Nanobody variants against a Pseudomonadota restriction endonuclease

The target is a restriction endonuclease from Pseudomonadota, or possibly one domain of it.

Target sequence: MKTKTQYIAPMSLWLVVRKRYNERGLFIEPAWVGVGDGKHDGPAIFTSRILAGIYAHMRNKYYASDDSNNWGIISLQKFDLLQHVRACNGKLFCMMTFGFSFEDAHSIIVKTGAPRIRYVPLPFEPPADTDEITFLFNQWAFDFIRNELRSIGLPKYEEELEAIDELSDDEFEATLKLAISRVNVCREPTERDKSLWGVYSPSHEAWISGDEIPCTSPDEHSARMMH

Starting nanobody: EVQVVESGGGLVQPGGSLRLSCAASGFDFDNDMSLLAWYRQAPGNQHERVAVIDARGLTSYRDSVKGRFTISRDNAKNTGYLQMNSLKSEDTAVYYCATSQNGNLTTEKSDGYWGQGTQVTVSS

In silico complex, binder last:
Amino acid sequence: MKTKTQYIAPMSLWLVVRKRYNERGLFIEPAWVGVGDGKHDGPAIFTSRILAGIYAHMRNKYYASDDSNNWGIISLQKFDLLQHVRACNGKLFCMMTFGFSFEDAHSIIVKTGAPRIRYVPLPFEPPADTDEITFLFNQWAFDFIRNELRSIGLPKYEEELEAIDELSDDEFEATLKLAISRVNVCREPTERDKSLWGVYSPSHEAWISGDEIPCTSPDEHSARMMH
Amino acid sequence: EVQVVESGGGLVQPGGSLRLSCAASGFDFDNDMSLLAWYRQAPGNQHERVAVIDARGLTSYRDSVKGRFTISRDNAKNTGYLQMNSLKSEDTAVYYCATSQNGNLTTEKSDGYWGQGTQVTVSS
């Protein structure tokens, strides 16, 4: 209702969140990812509603929790990122998430209770004392993501995203159930170098996977980080 | 040294149309992180964002104007536009063009990033 932030991107963006209660009432906690150094961490922000749904499902199923492991998804437009950035000393990283790591062509990696994701880290550092902002995400991240999707045979995946966003709740749940039924989970991945990644495509009713494109620029280096 | 000049406001009856122009000199229209936006302010109210457009043509609109207003930009002429159709009395306000070179727009005005505004009055 009172979001002071509007985000500009070529597609709708989604977070995986859970509701928590503290002394101040309801608190929305986003799934937090990164390299674990406290400096290059932040919320996983999904470029695809269905990928966010799959992530939330897998986290609910495999992540051990004692009281409130009820991960769901929310549109970024309804999420107060400004509040969270203040808790991070004015800067966090938006982990623009576009796919899952695969152990083999049929299995996604879920090692620590959450799917291993492929993402591009983008800094979010609004001006101090900002009550309201319109924020444009760096479009190079989306160019990179489109190129990665093209390389695995999905040059038009971005066109599917609007249709996925427009699904009713029931249609979305049916699509999610189908996606989950068509992939295996690897909880004990081999320690071999893995470059295989992919997404679920509702229009193909299939998971599509392929190998990572070799990095050709400094900007693409961060996009090769595995979660 | 960005200078912004709005024009095209006026008095119009409900249901009418106006086209606002935003001449932005000193603004780098080729910057991938550039934003051009229209804000408005009615007397006694805070500034509110009406529409935003980026360098690649991605747009975002306030819900109350979606489908009635169209933002555009002509990078070759260093000019932004707001086509306003099906105007309503609640659209009455001073309209401001705002620009940003770093992908961040706030509601605070600053020299060189906001114009003086152009009055739009919708009255029967």

The site centers on a target strand, Glu132 to Leu136, and the loops on either side. It also takes in the stretch from Gln6 to Pro10 and a helix bearing Gln139, Asp143 and Arg146. Numbering is sequential along each chain, with no antibody scheme applied. All structures and outcomes here are computed predictions, and none is a laboratory measurement.

The first design makes the replacement Asn104→Asp in the binder's CDR3, where the asparagine rests against target Ile133. Under this replacement, predicted binding is worse than for the starting design. The variant has no reliable placement on the target. Aspartate is about the same size as asparagine, so the likely cost is a negative charge beside a nonpolar surface.

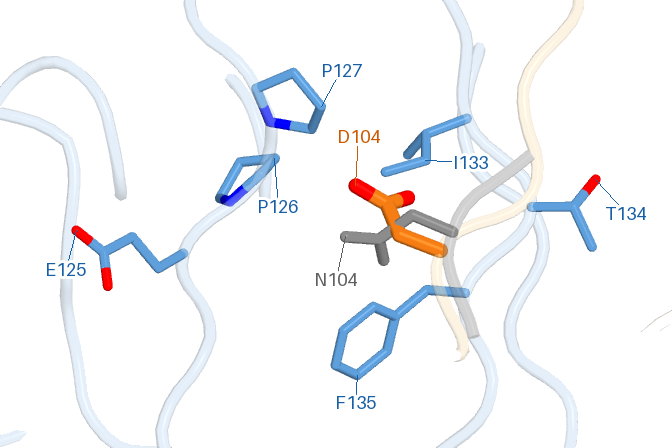
Asn104→Asp laid onto the earlier pose, with the old side chain gray, the new one orange and target residues, including Pro127, Ile133 and Phe135, blue. Dashes in these pictures mark polar contacts in a single prediction; the discussion ignores those that don't recur across predictions.

Asn104→Val replaces the same asparagine beside target Ile133. In the modelled complex, this variant binds more favorably and becomes the running best. Valine keeps the Ile133 contact and also reaches target Pro127 and Phe135, while binder Ser60 settles against target Gln6. A small hydrophobic side chain probably suits this patch because it can be buried without stripping water from polar groups.

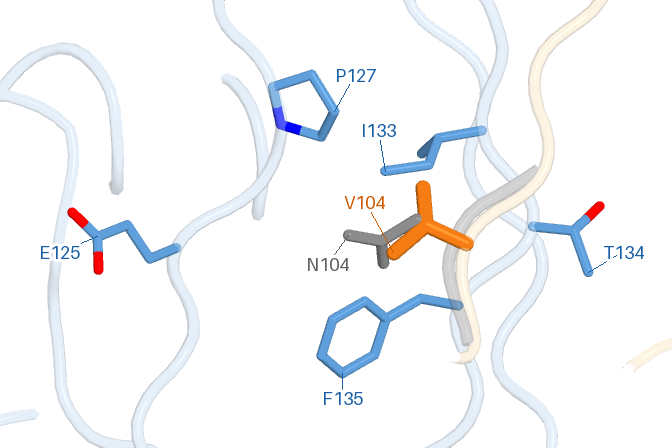
Asn104→Val with target Pro127, Ile133 and Phe135.

Leu58→Glu changes a CDR2 leucine that lies against target Ile8, Ala9 and Pro10. With glutamate introduced, predicted affinity falls sharply. No dependable pose emerges, plausibly because these nonpolar side chains offer a carboxylate nothing in exchange for the water it would lose.

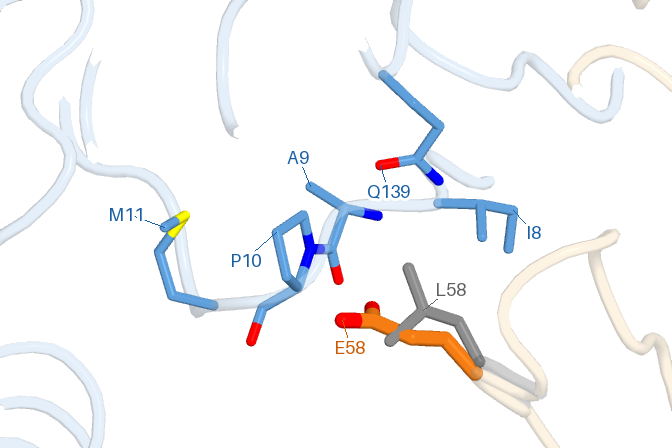
Leu58→Glu laid onto the earlier pose, beside target Ile8, Ala9 and Pro10.

Leu105→Ser alters a CDR3 residue whose backbone hydrogen-bonds to the backbone of target Thr134. The variant is predicted to behave as a badly compromised binder. Its position on the target is uncertain. Serine could make the same backbone bond, so that contact alone does not explain the loss; leucine may help hold the loop in shape.

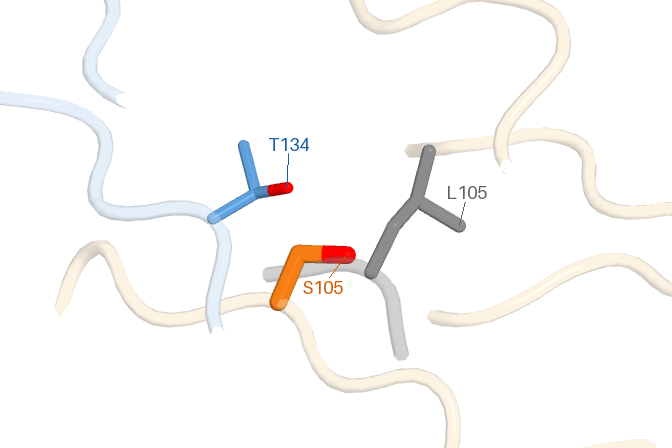
Leu105→Ser with target Thr134.

Asp32→Val replaces a CDR1 aspartate that only grazes target Leu136 and Gln139. If tested, it is expected to come out far behind the running best. The complex is no longer well defined, and such faint contacts do not account for that. A role for the aspartate in shaping CDR1 is one possibility.

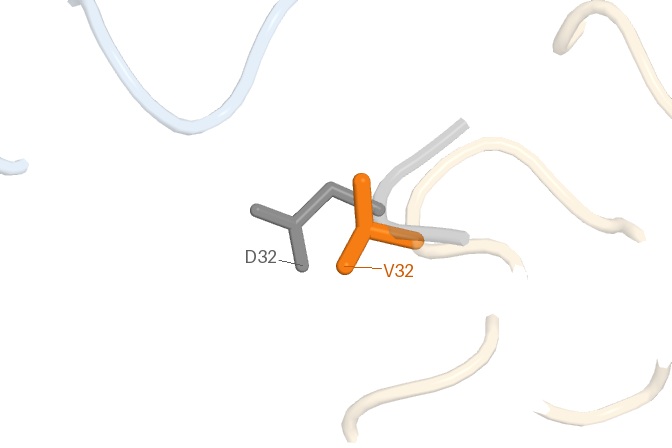
Asp32→Val, with no target residue close enough to be drawn.

Leu35→Met changes a CDR1 side chain that sits against target Leu136. The calculation suggests poorer binding. Methionine still touches Leu136 and adds target Thr134, so the wider contact brings no benefit. Branched leucine may simply fit better than a flexible chain that must be fixed in place on binding.

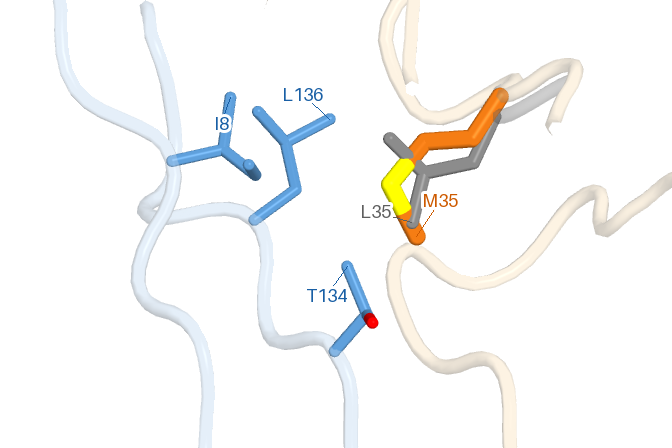
Leu35→Met with target Ile8, Thr134 and Leu136.

Arg56→Ser shortens a CDR2 residue that lies along target Gln139 and forms a salt bridge with Asp143, close to the like charge of target Arg146. Under this replacement, predicted binding is far worse. The variant finds no convincing pose. Serine has neither the charge for the salt bridge nor arginine's reach, which probably outweighs any relief from repulsion.

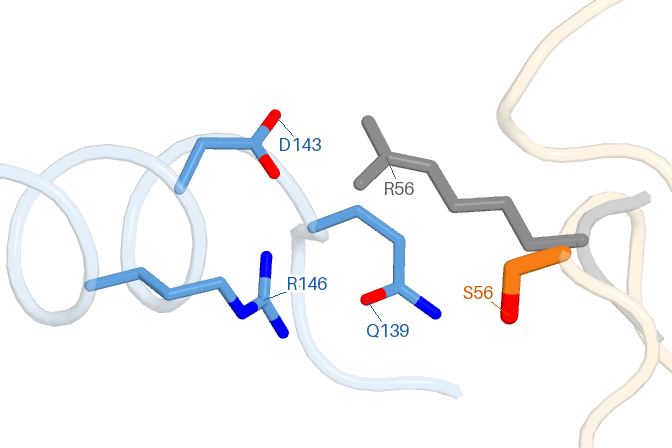
Arg56→Ser laid onto the earlier pose, beside target Gln139, Asp143 and Arg146.

Asp111→His changes a CDR3 residue that has no consistent contact with the target. In the modelled complex, the variant binds more favorably than the running best, and His111 is carried forward with Val104. The histidine leans on target Pro127 and hydrogen-bonds to target Asp129, although binder Val104 loses touch with Ile133. The gain may come from setting a ring against proline, from removing a negative charge near Asp129, or from both.

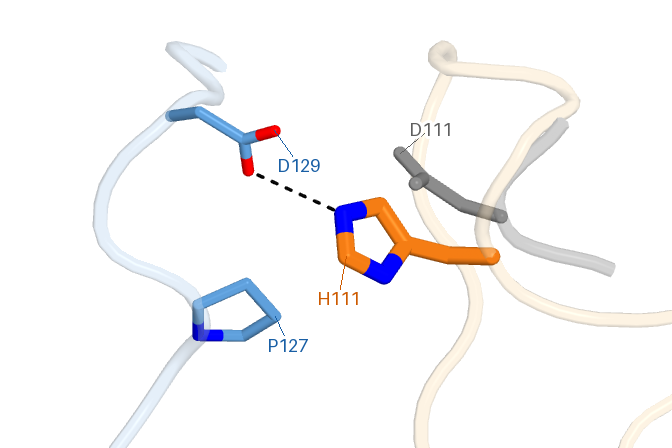
Asp111→His with target Pro127 and Asp129.

Gly103→Val adds a side chain where the CDR3 backbone hydrogen-bonds to the backbone of target Leu136. With valine introduced, computed affinity drops steeply. The binder cannot be placed with confidence. Glycine probably allows a close approach or a backbone bend that a branched residue cannot match.

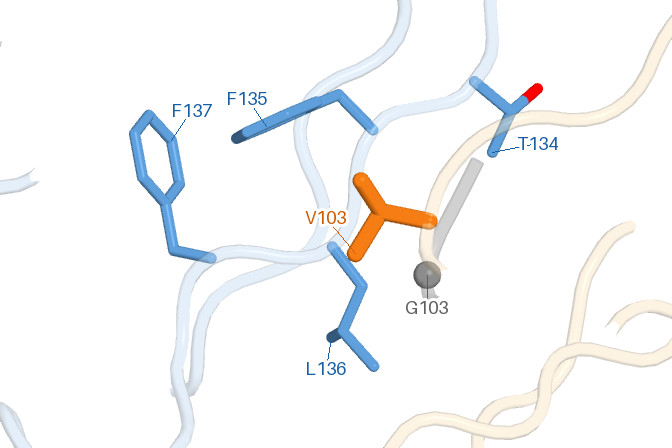
Gly103→Val laid onto the earlier pose, beside target Thr134 through Phe137.

Thr106→Leu replaces a CDR3 threonine in contact with target Thr130 and Ile133. The variant is modelled as a much weaker binder. It has no trustworthy pose to inspect, but leucine may be too large here, or may lack the preference for an extended backbone that threonine gets from its beta branching.

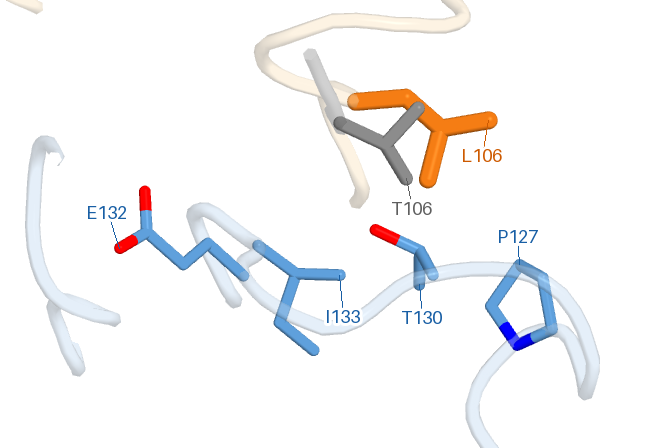
Thr106→Leu with target Pro127, Thr130, Glu132 and Ile133.

Leu35→Asn returns to the CDR1 leucine that meets target Leu136. It is predicted to finish far behind the running best. No settled binding arrangement appears, likely because a polar amide is a poor partner for the target's leucine. Taken with the milder loss for methionine, this suggests that both hydrophobicity and shape matter at binder position 35.

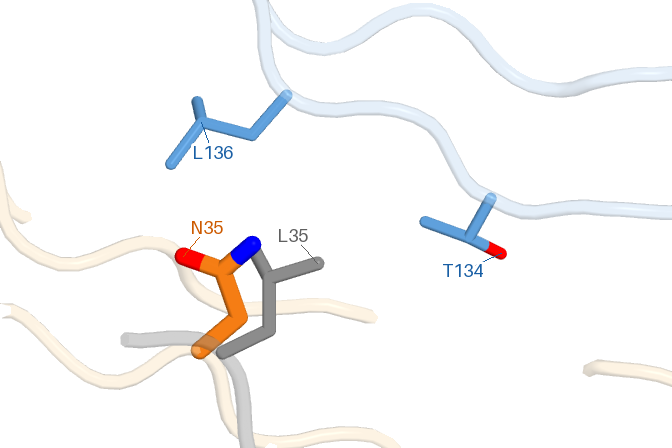
Leu35→Asn laid onto the earlier pose, beside target Thr134 and Leu136.

Leu105→Trp enlarges the CDR3 residue that pairs, backbone to backbone, with target Thr134. The prediction points to much poorer binding. The pose is unresolved, and the backbone contact again gives no direct explanation. Since small, polar serine and bulky tryptophan both fare badly, the loop may need a medium aliphatic side chain here.

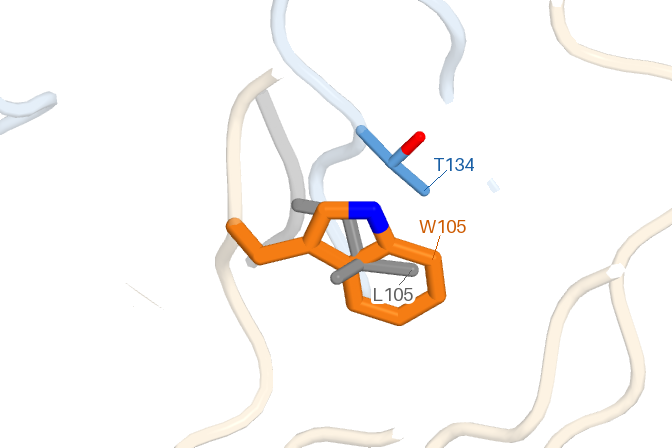
Leu105→Trp with target Thr134.

Arg56→Leu puts a hydrophobic residue in place of the arginine that meets target Gln139 and Asp143. Under this replacement, modelled binding is far worse. The variant has no clear docking position. Leucine offers more packing surface than serine yet also loses heavily, which suggests that arginine's charge and length are what count.

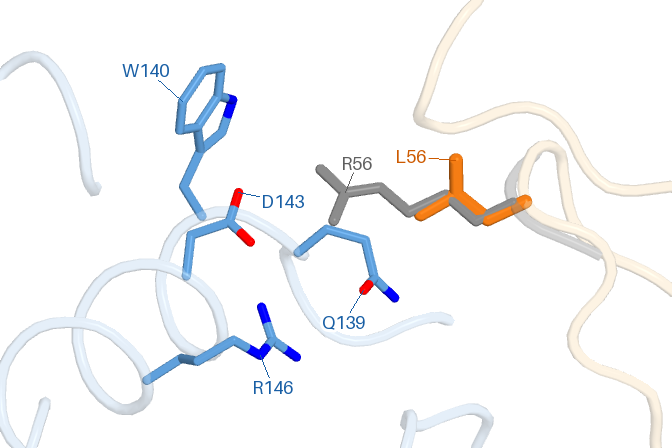
Arg56→Leu with target Gln139, Trp140, Asp143 and Arg146.

Thr107→Asn changes a CDR3 threonine that rests on target Glu132. In the computed complex, the variant binds more favorably than the running best, so Asn107 joins Val104 and His111. It keeps the packing against Glu132, pairs with that residue's backbone and hydrogen-bonds to target Thr130, while binder Thr106 gives up its contact with Ile133. Longer backbone pairing along the target strand is a plausible source of the gain.

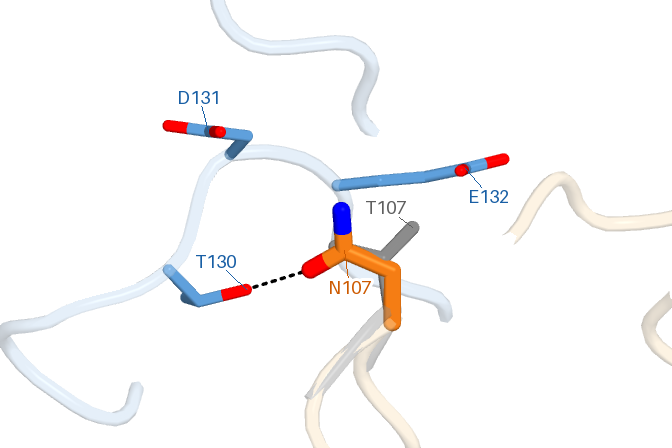
Thr107→Asn with target Thr130, Asp131 and Glu132.

Thr106→Glu replaces the neighboring threonine, which now touches only target Thr130. With glutamate introduced, predicted affinity falls a long way. The new side chain reaches target Pro127 as well as Thr130, binder Met33 contacts target Leu136, and binder Val104 regains target Ile133. These added contacts do not explain the loss. Nearby acidic target residues such as Glu132 may repel glutamate, but the result with uncharged leucine suggests that threonine's compact shape also matters.

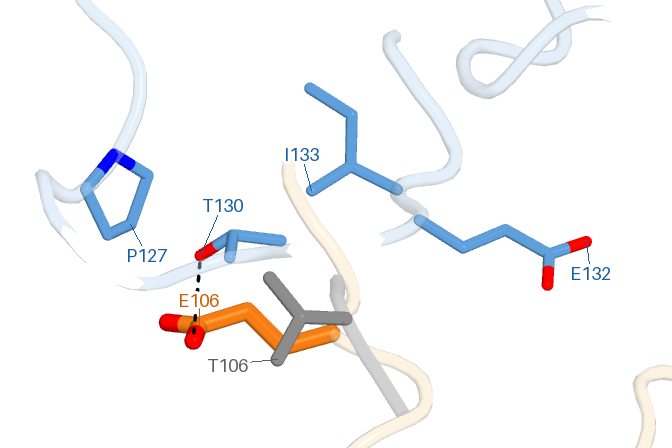
Thr106→Glu with target Pro127, Thr130, Glu132 and Ile133.

Asp54→Ser changes a CDR2 aspartate that, in the running best, lies against target Leu136 and hydrogen-bonds to target Gln139. The variant is predicted to behave as an improved binder, and the replacement is kept. Serine holds the Leu136 contact without the bond to Gln139, and binder Met33 also closes on Leu136. Removing a charge beside this hydrophobic residue may be worth more than the lost hydrogen bond.

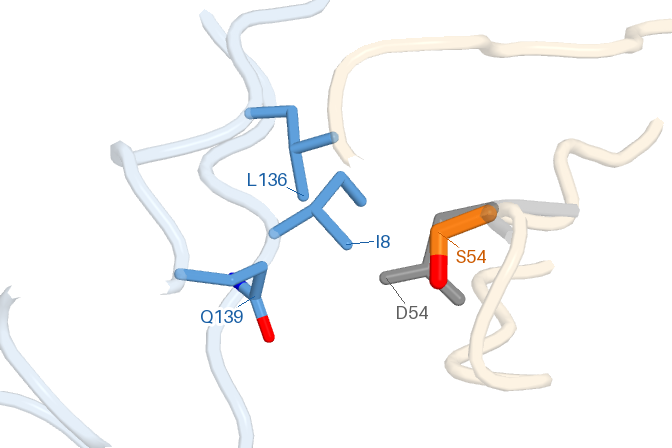
Asp54→Ser with target Ile8, Leu136 and Gln139.

The best design overall combines Asp54→Ser, Asn104→Val, Thr107→Asn and Asp111→His. It is predicted to bind far better than the start, with a confidently modelled interface.

Final sequence: EVQVVESGGGLVQPGGSLRLSCAASGFDFDNDMSLLAWYRQAPGNQHERVAVISARGLTSYRDSVKGRFTISRDNAKNTGYLQMNSLKSEDTAVYYCATSQNGVLTNEKSHGYWGQGTQVTVSS

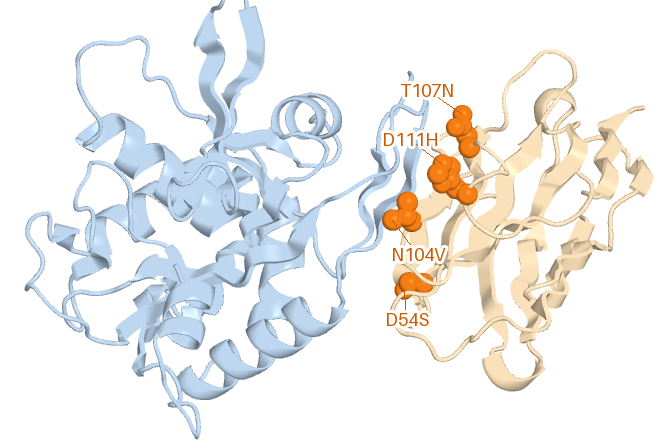
The whole final complex, with the target pale blue, the binder pale orange and the side chains that differ from the start as orange spheres.

The predictions favor a binder whose CDR3 backbone pairs with the target strand: Gly103 with target Leu136, Leu105 with Thr134, and Asn107 with Glu132. Along that loop they prefer glycine at 103, a small hydrophobic residue at 104 facing target Pro127 and Phe135, leucine at 105, compact threonine at 106 and asparagine at 107, with histidine at 111 against Pro127. The hydrogen bonds to target Asp129 and Thr130 do not persist in the final model, so they are less dependable guides.

Around target Leu136, the favored binder residues are uncharged: Met33, Leu35 and Ser54. Binder Leu58 covers target Ile8 to Pro10, and Arg56 supplies a long, positive partner for target Asp143. Binder Arg49, which forms a salt bridge with target Glu132 in the final model, also lines the interface with Val52 and Ser60, but these positions and Met33 are untested. The predictions argue against acidic residues beside the nonpolar patches, a polar amide at binder position 35, extra bulk at 103, 105 or 106, serine at 105, and loss of Arg56. They also favor keeping binder Asp32 over valine, however little it touches the target.